Target, a DUF2853 family protein: MADTDWSEDVKKYVPDADDNAIAGIVRHCGIALQSRDASLVSFTDKSELERVREKFLKKKLGLSMSDAELDGAIATIGDKLKDVRNKNRVTVYYLLADHFGKLSDFA

Starting binder, a nanobody (VHH): QVQLVESGGGLVQAGGSLRLSCAASGFTSNFGFMAWFRRAPGKEREFVAYISTSGLFTEYTDSVKGRFTISRDHAKNTVSLQMNSLRPEDTAVYYCAKGSSRYYSSYTYWGQGTRVTVSA

Structure prediction before any mutation:
């Protein structure tokens, strides 16, 4: 937590990313960011992606699209991060929120 | 008051290029999707392209893919549409729009439009 700059990774993809939105996403992730494994999203772990869909997309973002559409968006973010071995949860959530027009919810 | 103002329309020969620009002013937030729509004579307004707040997510209607590029400039609070390889079928009034999501119903702010005419 103290030495990790989650905004640095987000800004590799979105150089002008909103610092307040990043901070809001960091607050949402909470204690998960204190664990190396919990701070990452595994795109090969089906149960992890189901949790992203159910807890972040449906519950936190309030999205009501079909599971297929939500899973498609998760796959789209995964494709944009395909060249990165370690996919930071803050970055994944920022990109998903941007994809669905929900960034202002965190600012 | 919030305002969207398009510019860059005009007359161009088929195969030519134009760059449309849209200046957004008076908004309290830079969050939101921006999009271009167009209306050809006698037709309903149709989607052309959108761009997400970050600029990372874009989509285009099929007829313009590979020819048009949407972009936005955070510092200038503008959105642009680079139109290459123009065809007579691209003749329309082009509108800038701002909304909360990629969906048509979310676009609640609209410019007055800029006319593009592509001659054969």
């Amino acid at each position: 937590m103290a030495d990790t700059d989650w905004s640095e990774d987000v800004k590799k993809y979105v150089p002008d990313a909103d610092d307040n939105a990043i901070a809001g996403i960091v607050r949402h992730c909470g204690i998960a960011l204190q664990s190396r494994d919990a701070s990452l999203v595994s795109f090969t772990d089906k149960s992890e992606l189901e949790r992203v869909r159910e807890k972040f997309l449906k519950k936190k973002l309030g999205l009501s699209m079909s599971d297929a559409e939500l899973d498609g968006a998760i796959a789209t973010i995964g494709d944009k991060l395909k060249d990165v071995r370690n996919k930071n949860r803050v970055t994944v959530y920022y990109l998903l929120a941007d994809h669905f027009g929900k960034l202002s919810d965190f600012a | 008051q919030v305002q969207l103002v398009e510019s860059g329309g005009g007359l161009v020969q088929a195969g030519g290029s134009l760059r449309l620009s849209c200046a957004a002013s008076g908004f309290t937030s830079n969050f939101g999707f921006m999009a271009w729509f167009r209306r050809a004579p006698g037709k309903e307004r149709e989607f052309v392209a959108y761009i997400s707040t970050s600029g990372l997510f874009t989509e285009y209607t099929d007829s313009v893919k590979g020819r048009f590029t949407i972009s936005r400039d955070h510092a200038k609070n503008t959105v642009s549409l680079q139109m290459n390889s123009l065809r007579p079928e691209d003749t329309a009034v082009y509108y800038c729009a701002k909304g909360s999501s990629r969906y048509y119903s979310s676009y609640t702010y609209w410019g007055q439009g800029t006319r593009v005419t592509v001659s054969a």

The site was largely helical and centred on target Asp98, which was hydrogen bonded by Ser52, Thr53 and Ser54 of the binder's CDR2. Further along that loop, Leu56 and Phe57 lay against target Lys80 and Leu95. In CDR1, Phe31 covered a patch around target Leu103, and Phe33 met target His99 and Gly101. CDR3 reached target Glu69 through Arg102 and Tyr103.

All structures and binding effects described here were computed, and none was observed in an experiment. Each mutant was compared with the parent sequence, meaning the best design at that point. Residues are numbered sequentially along each chain, without an antibody scheme.

## Mutant 1: Asn30Arg

Asparagine 30 to arginine changed a CDR1 residue that had no stable contact with the target. For this binder, the replacement was predicted to help binding. Arg30 formed a salt bridge with Asp16 in a target loop, probably because its long, positive side chain could reach an acid that asparagine could not. This mutant became the parent sequence.

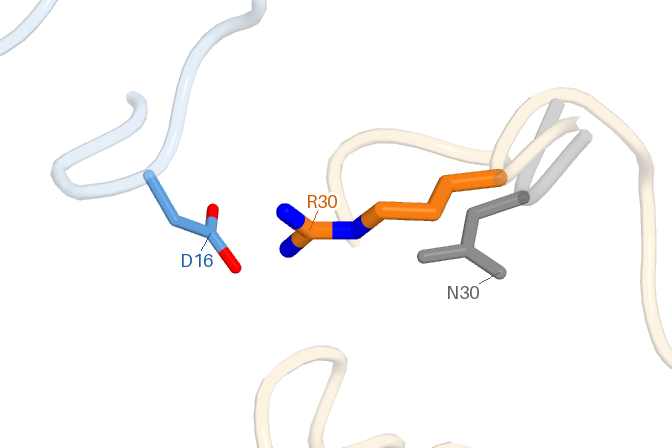
Asparagine 30 to arginine beside target Asp16, with the old side chain in gray, the new one in orange and the target in blue. In every panel, a dashed line is a polar contact in that particular model; a bond that most other predictions lack is treated as absent in the text.

## Mutant 2: Phe31Ile

Phenylalanine 31 to isoleucine replaced the CDR1 ring that rested on target Asp18, Ala21, Leu103, Ser104 and Ala107. With this replacement, predicted binding weakened sharply, and Phe31 stayed. The mutant could not be placed reliably on the target. Isoleucine is also hydrophobic, but its smaller, branched shape presumably could not cover the same patch.

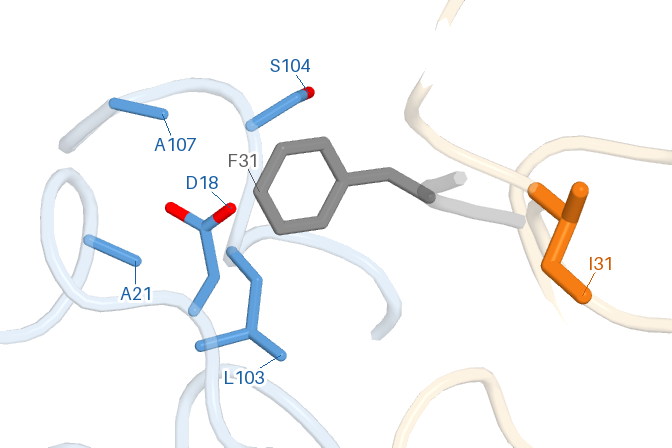
Phenylalanine 31 to isoleucine, overlaid on the parent's pose, with target Asp18, Ala21, Leu103, Ser104 and Ala107.

## Mutant 3: Arg102Thr

Arginine 102 to threonine altered the CDR3 residue that formed a salt bridge with target Glu69. What it produced in the model was much weaker binding, so Arg102 was retained. Thr102 made no lasting contact, and binder Tyr103 also lost its hydrogen bond to Glu69. A short, neutral side chain seemed unable to hold the loop against this acid.

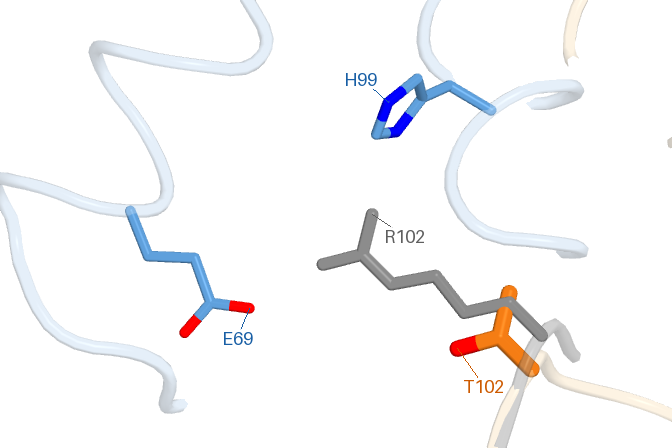
Arginine 102 to threonine, with target Glu69 and His99.

## Mutant 4: Leu56Val

Leucine 56 to valine shortened a CDR2 side chain. In the model of the current parent sequence, Leu56 touched target Tyr13 and Val14 and made a backbone hydrogen bond to target Lys80. The mutant was predicted to gain affinity and became the parent sequence, carrying Arg30 with it. Val56 sat against target Lys80 and Leu95, where a compact hydrophobic group may have fitted more comfortably.

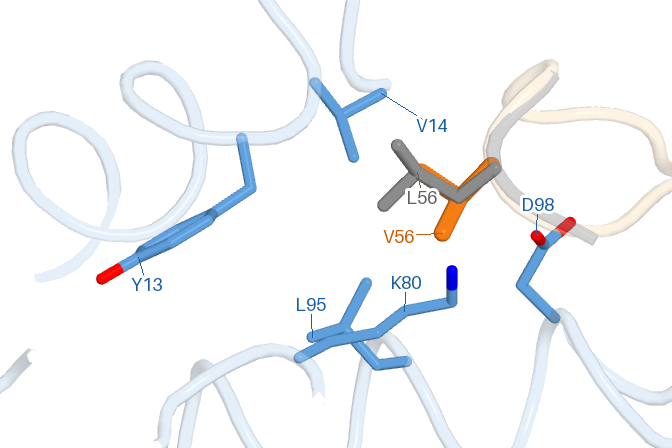
Leucine 56 to valine among target Tyr13, Val14, Lys80, Leu95 and Asp98.

## Mutant 5: Arg102Ser

Arginine 102 to serine put a small polar residue in place of the CDR3 charge paired with target Glu69. Modelled binding deteriorated after this replacement, and it was not kept. Ser102 had no consistent partner on the target, so the missing salt bridge was the likely cause.

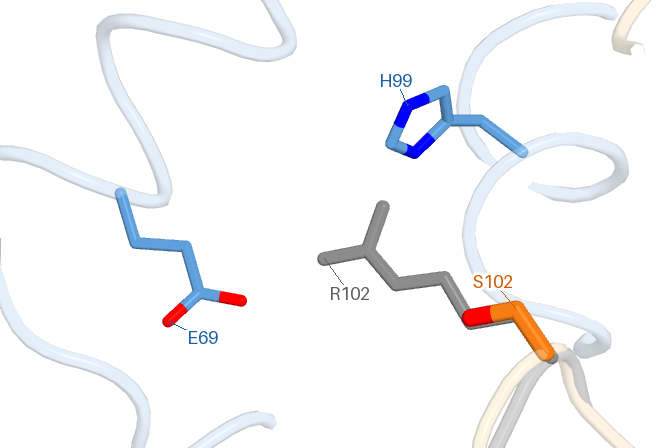
Arginine 102 to serine, with target Glu69 and His99.

## Mutant 6: Phe57Val

Phenylalanine 57 to valine changed the CDR2 ring lying against the target's helical residues Ile77, Lys80, Leu95, Asp98 and His99. For this binder, the replacement was computed to hinder binding severely, and Phe57 remained. No dependable bound arrangement emerged. Valine was probably too small to span the surface that the ring had covered.

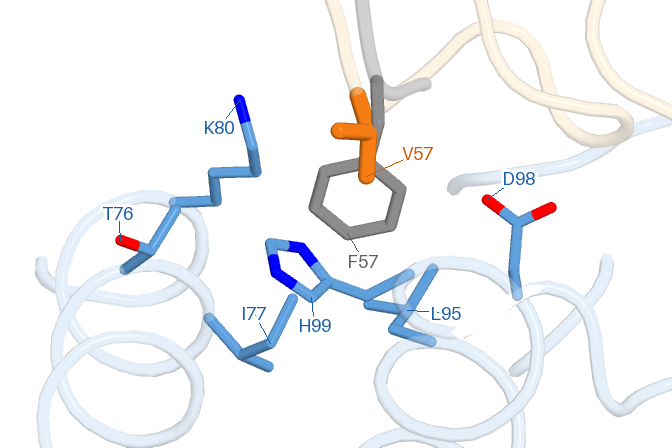
Phenylalanine 57 to valine, with target Thr76, Ile77, Lys80, Leu95, Asp98 and His99.

## Mutant 7: Tyr103Ile

Tyrosine 103 to isoleucine replaced a CDR3 residue that leaned on target Met65 and hydrogen bonded to target Glu69. With isoleucine, predicted binding held roughly steady, and the parent sequence was left as it was. Ile103 made no persistent contact, and binder Arg30 lost a salt bridge that it had been making with target Asp18. These interactions apparently added little overall, or their loss was offset in a way the contacts did not reveal.

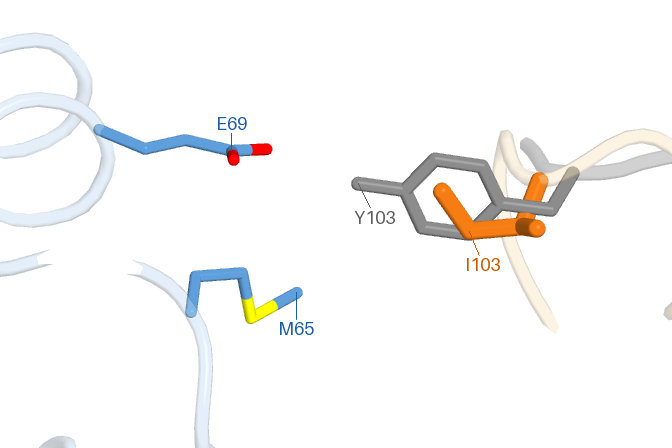
Tyrosine 103 to isoleucine, with target Met65 and Glu69.

## Mutant 8: Arg30Ser

Arginine 30 to serine changed the CDR1 residue that formed salt bridges with target Asp16 and Asp18 and a hydrogen bond to the Asp16 backbone. The predicted result was weaker binding, so Arg30 stayed. Ser30 did not engage the target, and a new contact between binder His74 and target Asp16 evidently failed to compensate. Like asparagine, serine probably lacked the length and charge that suited this acidic loop.

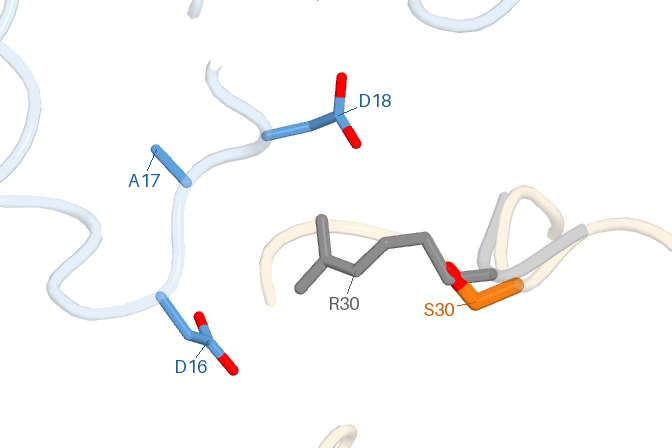
Arginine 30 to serine, with target Asp16, Ala17 and Asp18.

## Mutant 9: Arg102Tyr

Arginine 102 to tyrosine exchanged the CDR3 salt-bridge partner of target Glu69 for a large aromatic residue. The mutant was expected to lose a great deal of affinity and was set aside. Tyr102 hydrogen bonded to Glu69 and touched target Phe100, while binder Phe31 lost contact with target Ala21. Taken with threonine and serine, this suggested that the positive charge mattered, since reaching the acid with a neutral group was not enough.

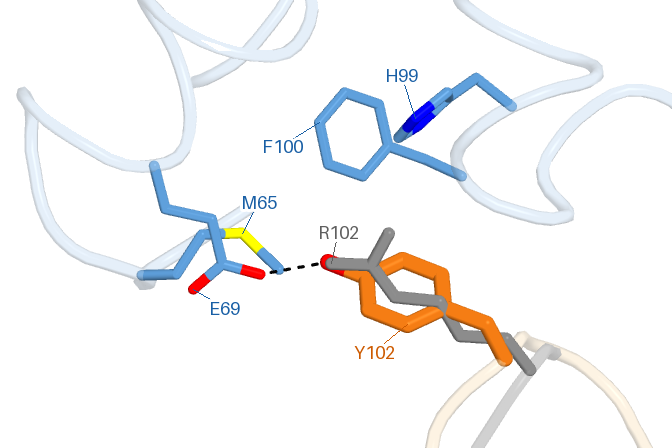
Arginine 102 to tyrosine, with target Met65, Glu69, His99 and Phe100.

## Mutant 10: Ser101Lys

Serine 101 to lysine lengthened a CDR3 residue that only grazed target Phe100. Computed binding deteriorated greatly after the replacement, which was not carried forward. Lys101 ended up close to target Lys102, and repulsion between the two positive charges was a plausible explanation.

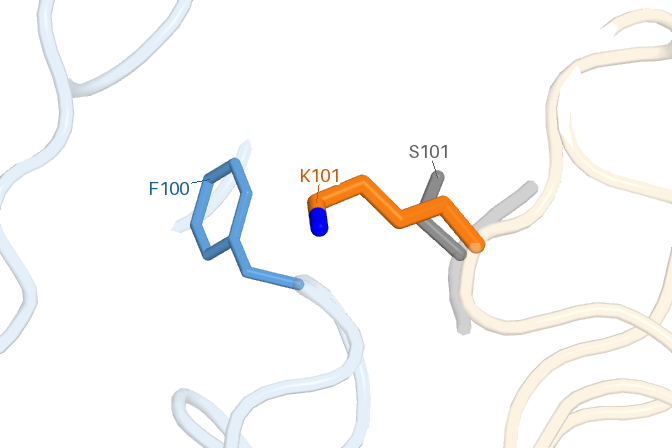
Serine 101 to lysine, with target Phe100.

## Mutant 11: Phe57Tyr

Phenylalanine 57 to tyrosine added a hydroxyl to the CDR2 ring surrounded by target Ile77, Lys80, Leu95, Asp98 and His99. For this binder, the addition was predicted to hinder binding strongly, and Phe57 was kept. The model gave no trustworthy complex. The hydroxyl may have lacked room, or been shielded from water without a hydrogen-bond partner.

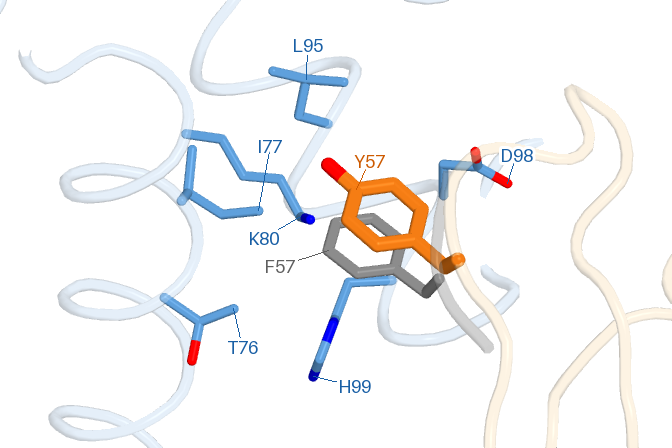
Phenylalanine 57 to tyrosine, with target Thr76, Ile77, Lys80, Leu95, Asp98 and His99.

## Mutant 12: Ser54Tyr

Serine 54 to tyrosine changed a CDR2 residue that touched target Val14 and Asp98, hydrogen bonding to the latter through both backbone and side chain. With tyrosine, modelled binding weakened drastically, and Ser54 stayed. The binder's position on the target became uncertain. The ring probably could not fit where serine did or reproduce its close hydroxyl bond to Asp98.

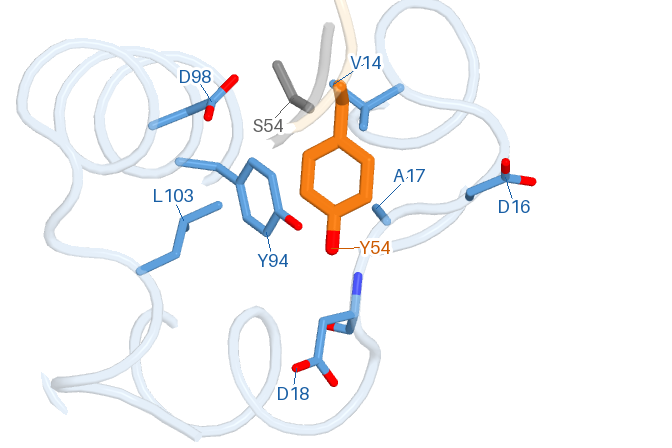
Serine 54 to tyrosine, with target residues including Val14, Asp16, Tyr94 and Asp98.

## Mutant 13: Phe31Lys

Phenylalanine 31 to lysine put a positive charge at the CDR1 position facing target Asp18, Ala21, Leu103, Ser104 and Ala107. What it produced was far weaker predicted binding, leaving the parent sequence unchanged. No convincing placement was found. Despite the nearby acid, this patch seemed to need a broad aromatic face, which neither lysine nor isoleucine supplied.

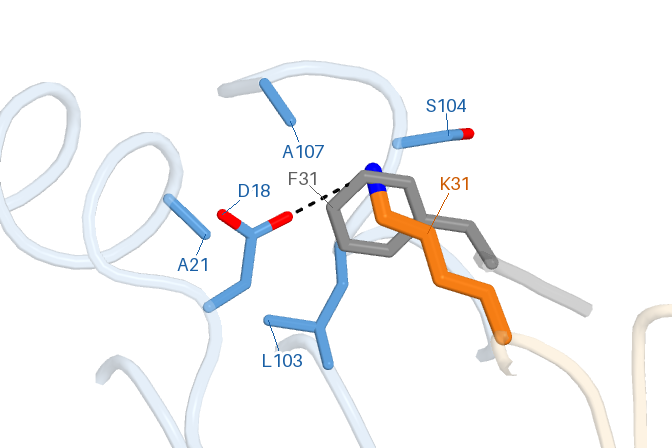
Phenylalanine 31 to lysine, with target Asp18, Ala21, Leu103, Ser104 and Ala107.

## Mutant 14: Ser54Arg

Serine 54 to arginine placed a basic residue where the CDR2 serine had touched target Val14 and hydrogen bonded to target Asp98. The mutant was predicted to lose much of its affinity and was dropped. Its complex could not be modelled with confidence. As with tyrosine, bulk was the likely problem, even though the charge complemented Asp98.

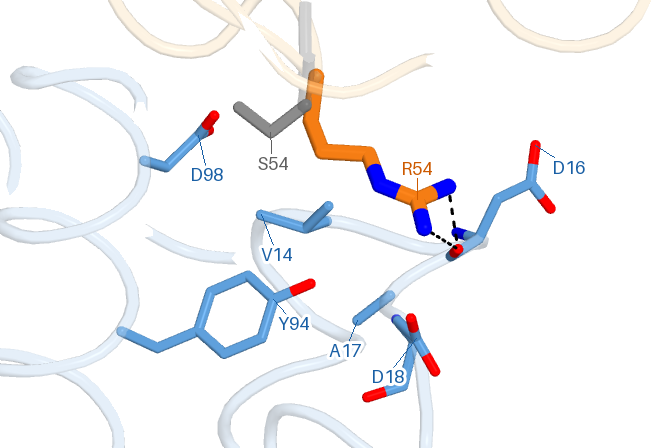
Serine 54 to arginine, with target residues including Val14, Asp16, Tyr94 and Asp98.

## Mutant 15: Val56Lys

Valine 56 to lysine replaced the CDR2 side chain resting against target Lys80 and Leu95. Predicted binding deteriorated steeply afterwards, and Val56 was retained. There was no reliable structure from which to read new contacts. A long, positive side chain would plausibly suit neither the hydrophobic Leu95 nor the like charge of Lys80.

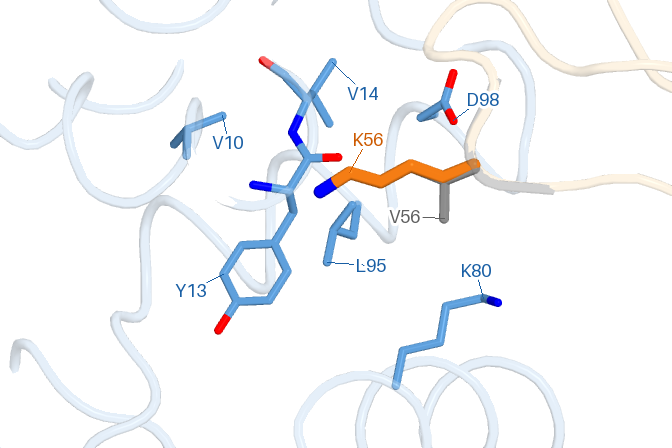
Valine 56 to lysine, overlaid on the parent's pose, with target residues including Tyr13, Val14, Lys80 and Leu95.

## Mutant 16: Ser101Asn

Serine 101 to asparagine introduced a neutral amide at the CDR3 position that brushed target Phe100. For this binder, the replacement was predicted to help binding, and it joined the parent sequence. Asn101 also made only marginal contact with Phe100, so the contacts did not explain the gain.

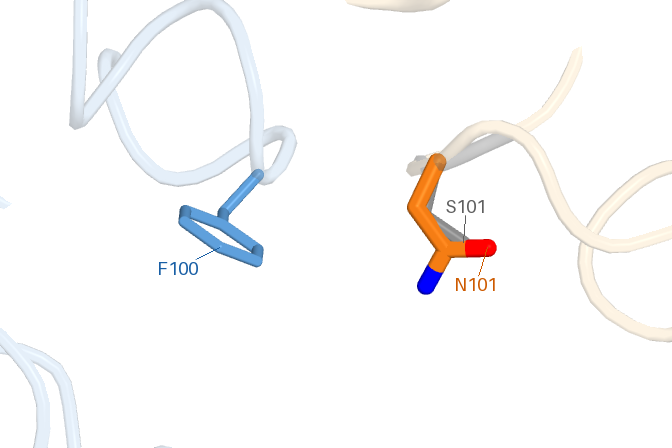
Serine 101 to asparagine, with target Phe100.

## The resulting design

The best design overall combined asparagine 30 to arginine, leucine 56 to valine and serine 101 to asparagine. It was predicted to bind far better than the starting nanobody, and its interface was modelled with confidence.

Final sequence: QVQLVESGGGLVQAGGSLRLSCAASGFTSRFGFMAWFRRAPGKEREFVAYISTSGVFTEYTDSVKGRFTISRDHAKNTVSLQMNSLRPEDTAVYYCAKGSNRYYSSYTYWGQGTRVTVSA

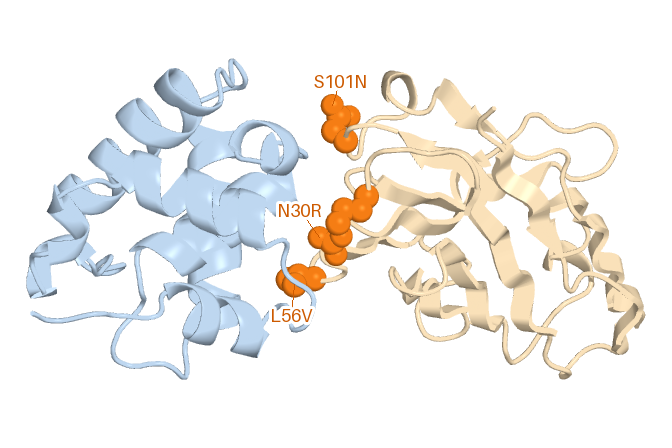
The whole final complex, with the target in pale blue, the binder in pale orange and the side chains that differ from the start as orange spheres.

## What the predictions favored

The predictions favored a binder anchored by two phenylalanines: Phe31 on the patch around target Leu103, and Phe57 among target Ile77, Leu95 and His99. They also favored a small hydrogen-bonding serine at binder position 54, which held target Asp98 together with Ser52 and Thr53, although those two were never varied. Binder position 56 did best with compact, hydrophobic valine.

Positive charge was favored where it could reach an acid without crowding, with binder Arg30 at target Asp16 and Asp18, and binder Arg102 at target Glu69. Neutral asparagine was the best residue tried at binder position 101, while position 103 accepted isoleucine about as well as tyrosine.

The replacements to avoid, by these predictions, were those that removed either anchoring ring, added a hydroxyl to Phe57, put a bulky residue at 54 or exchanged either arginine for a neutral residue. Lysine was also disfavored at binder positions 56 and 101, each of which lay near a lysine of the target.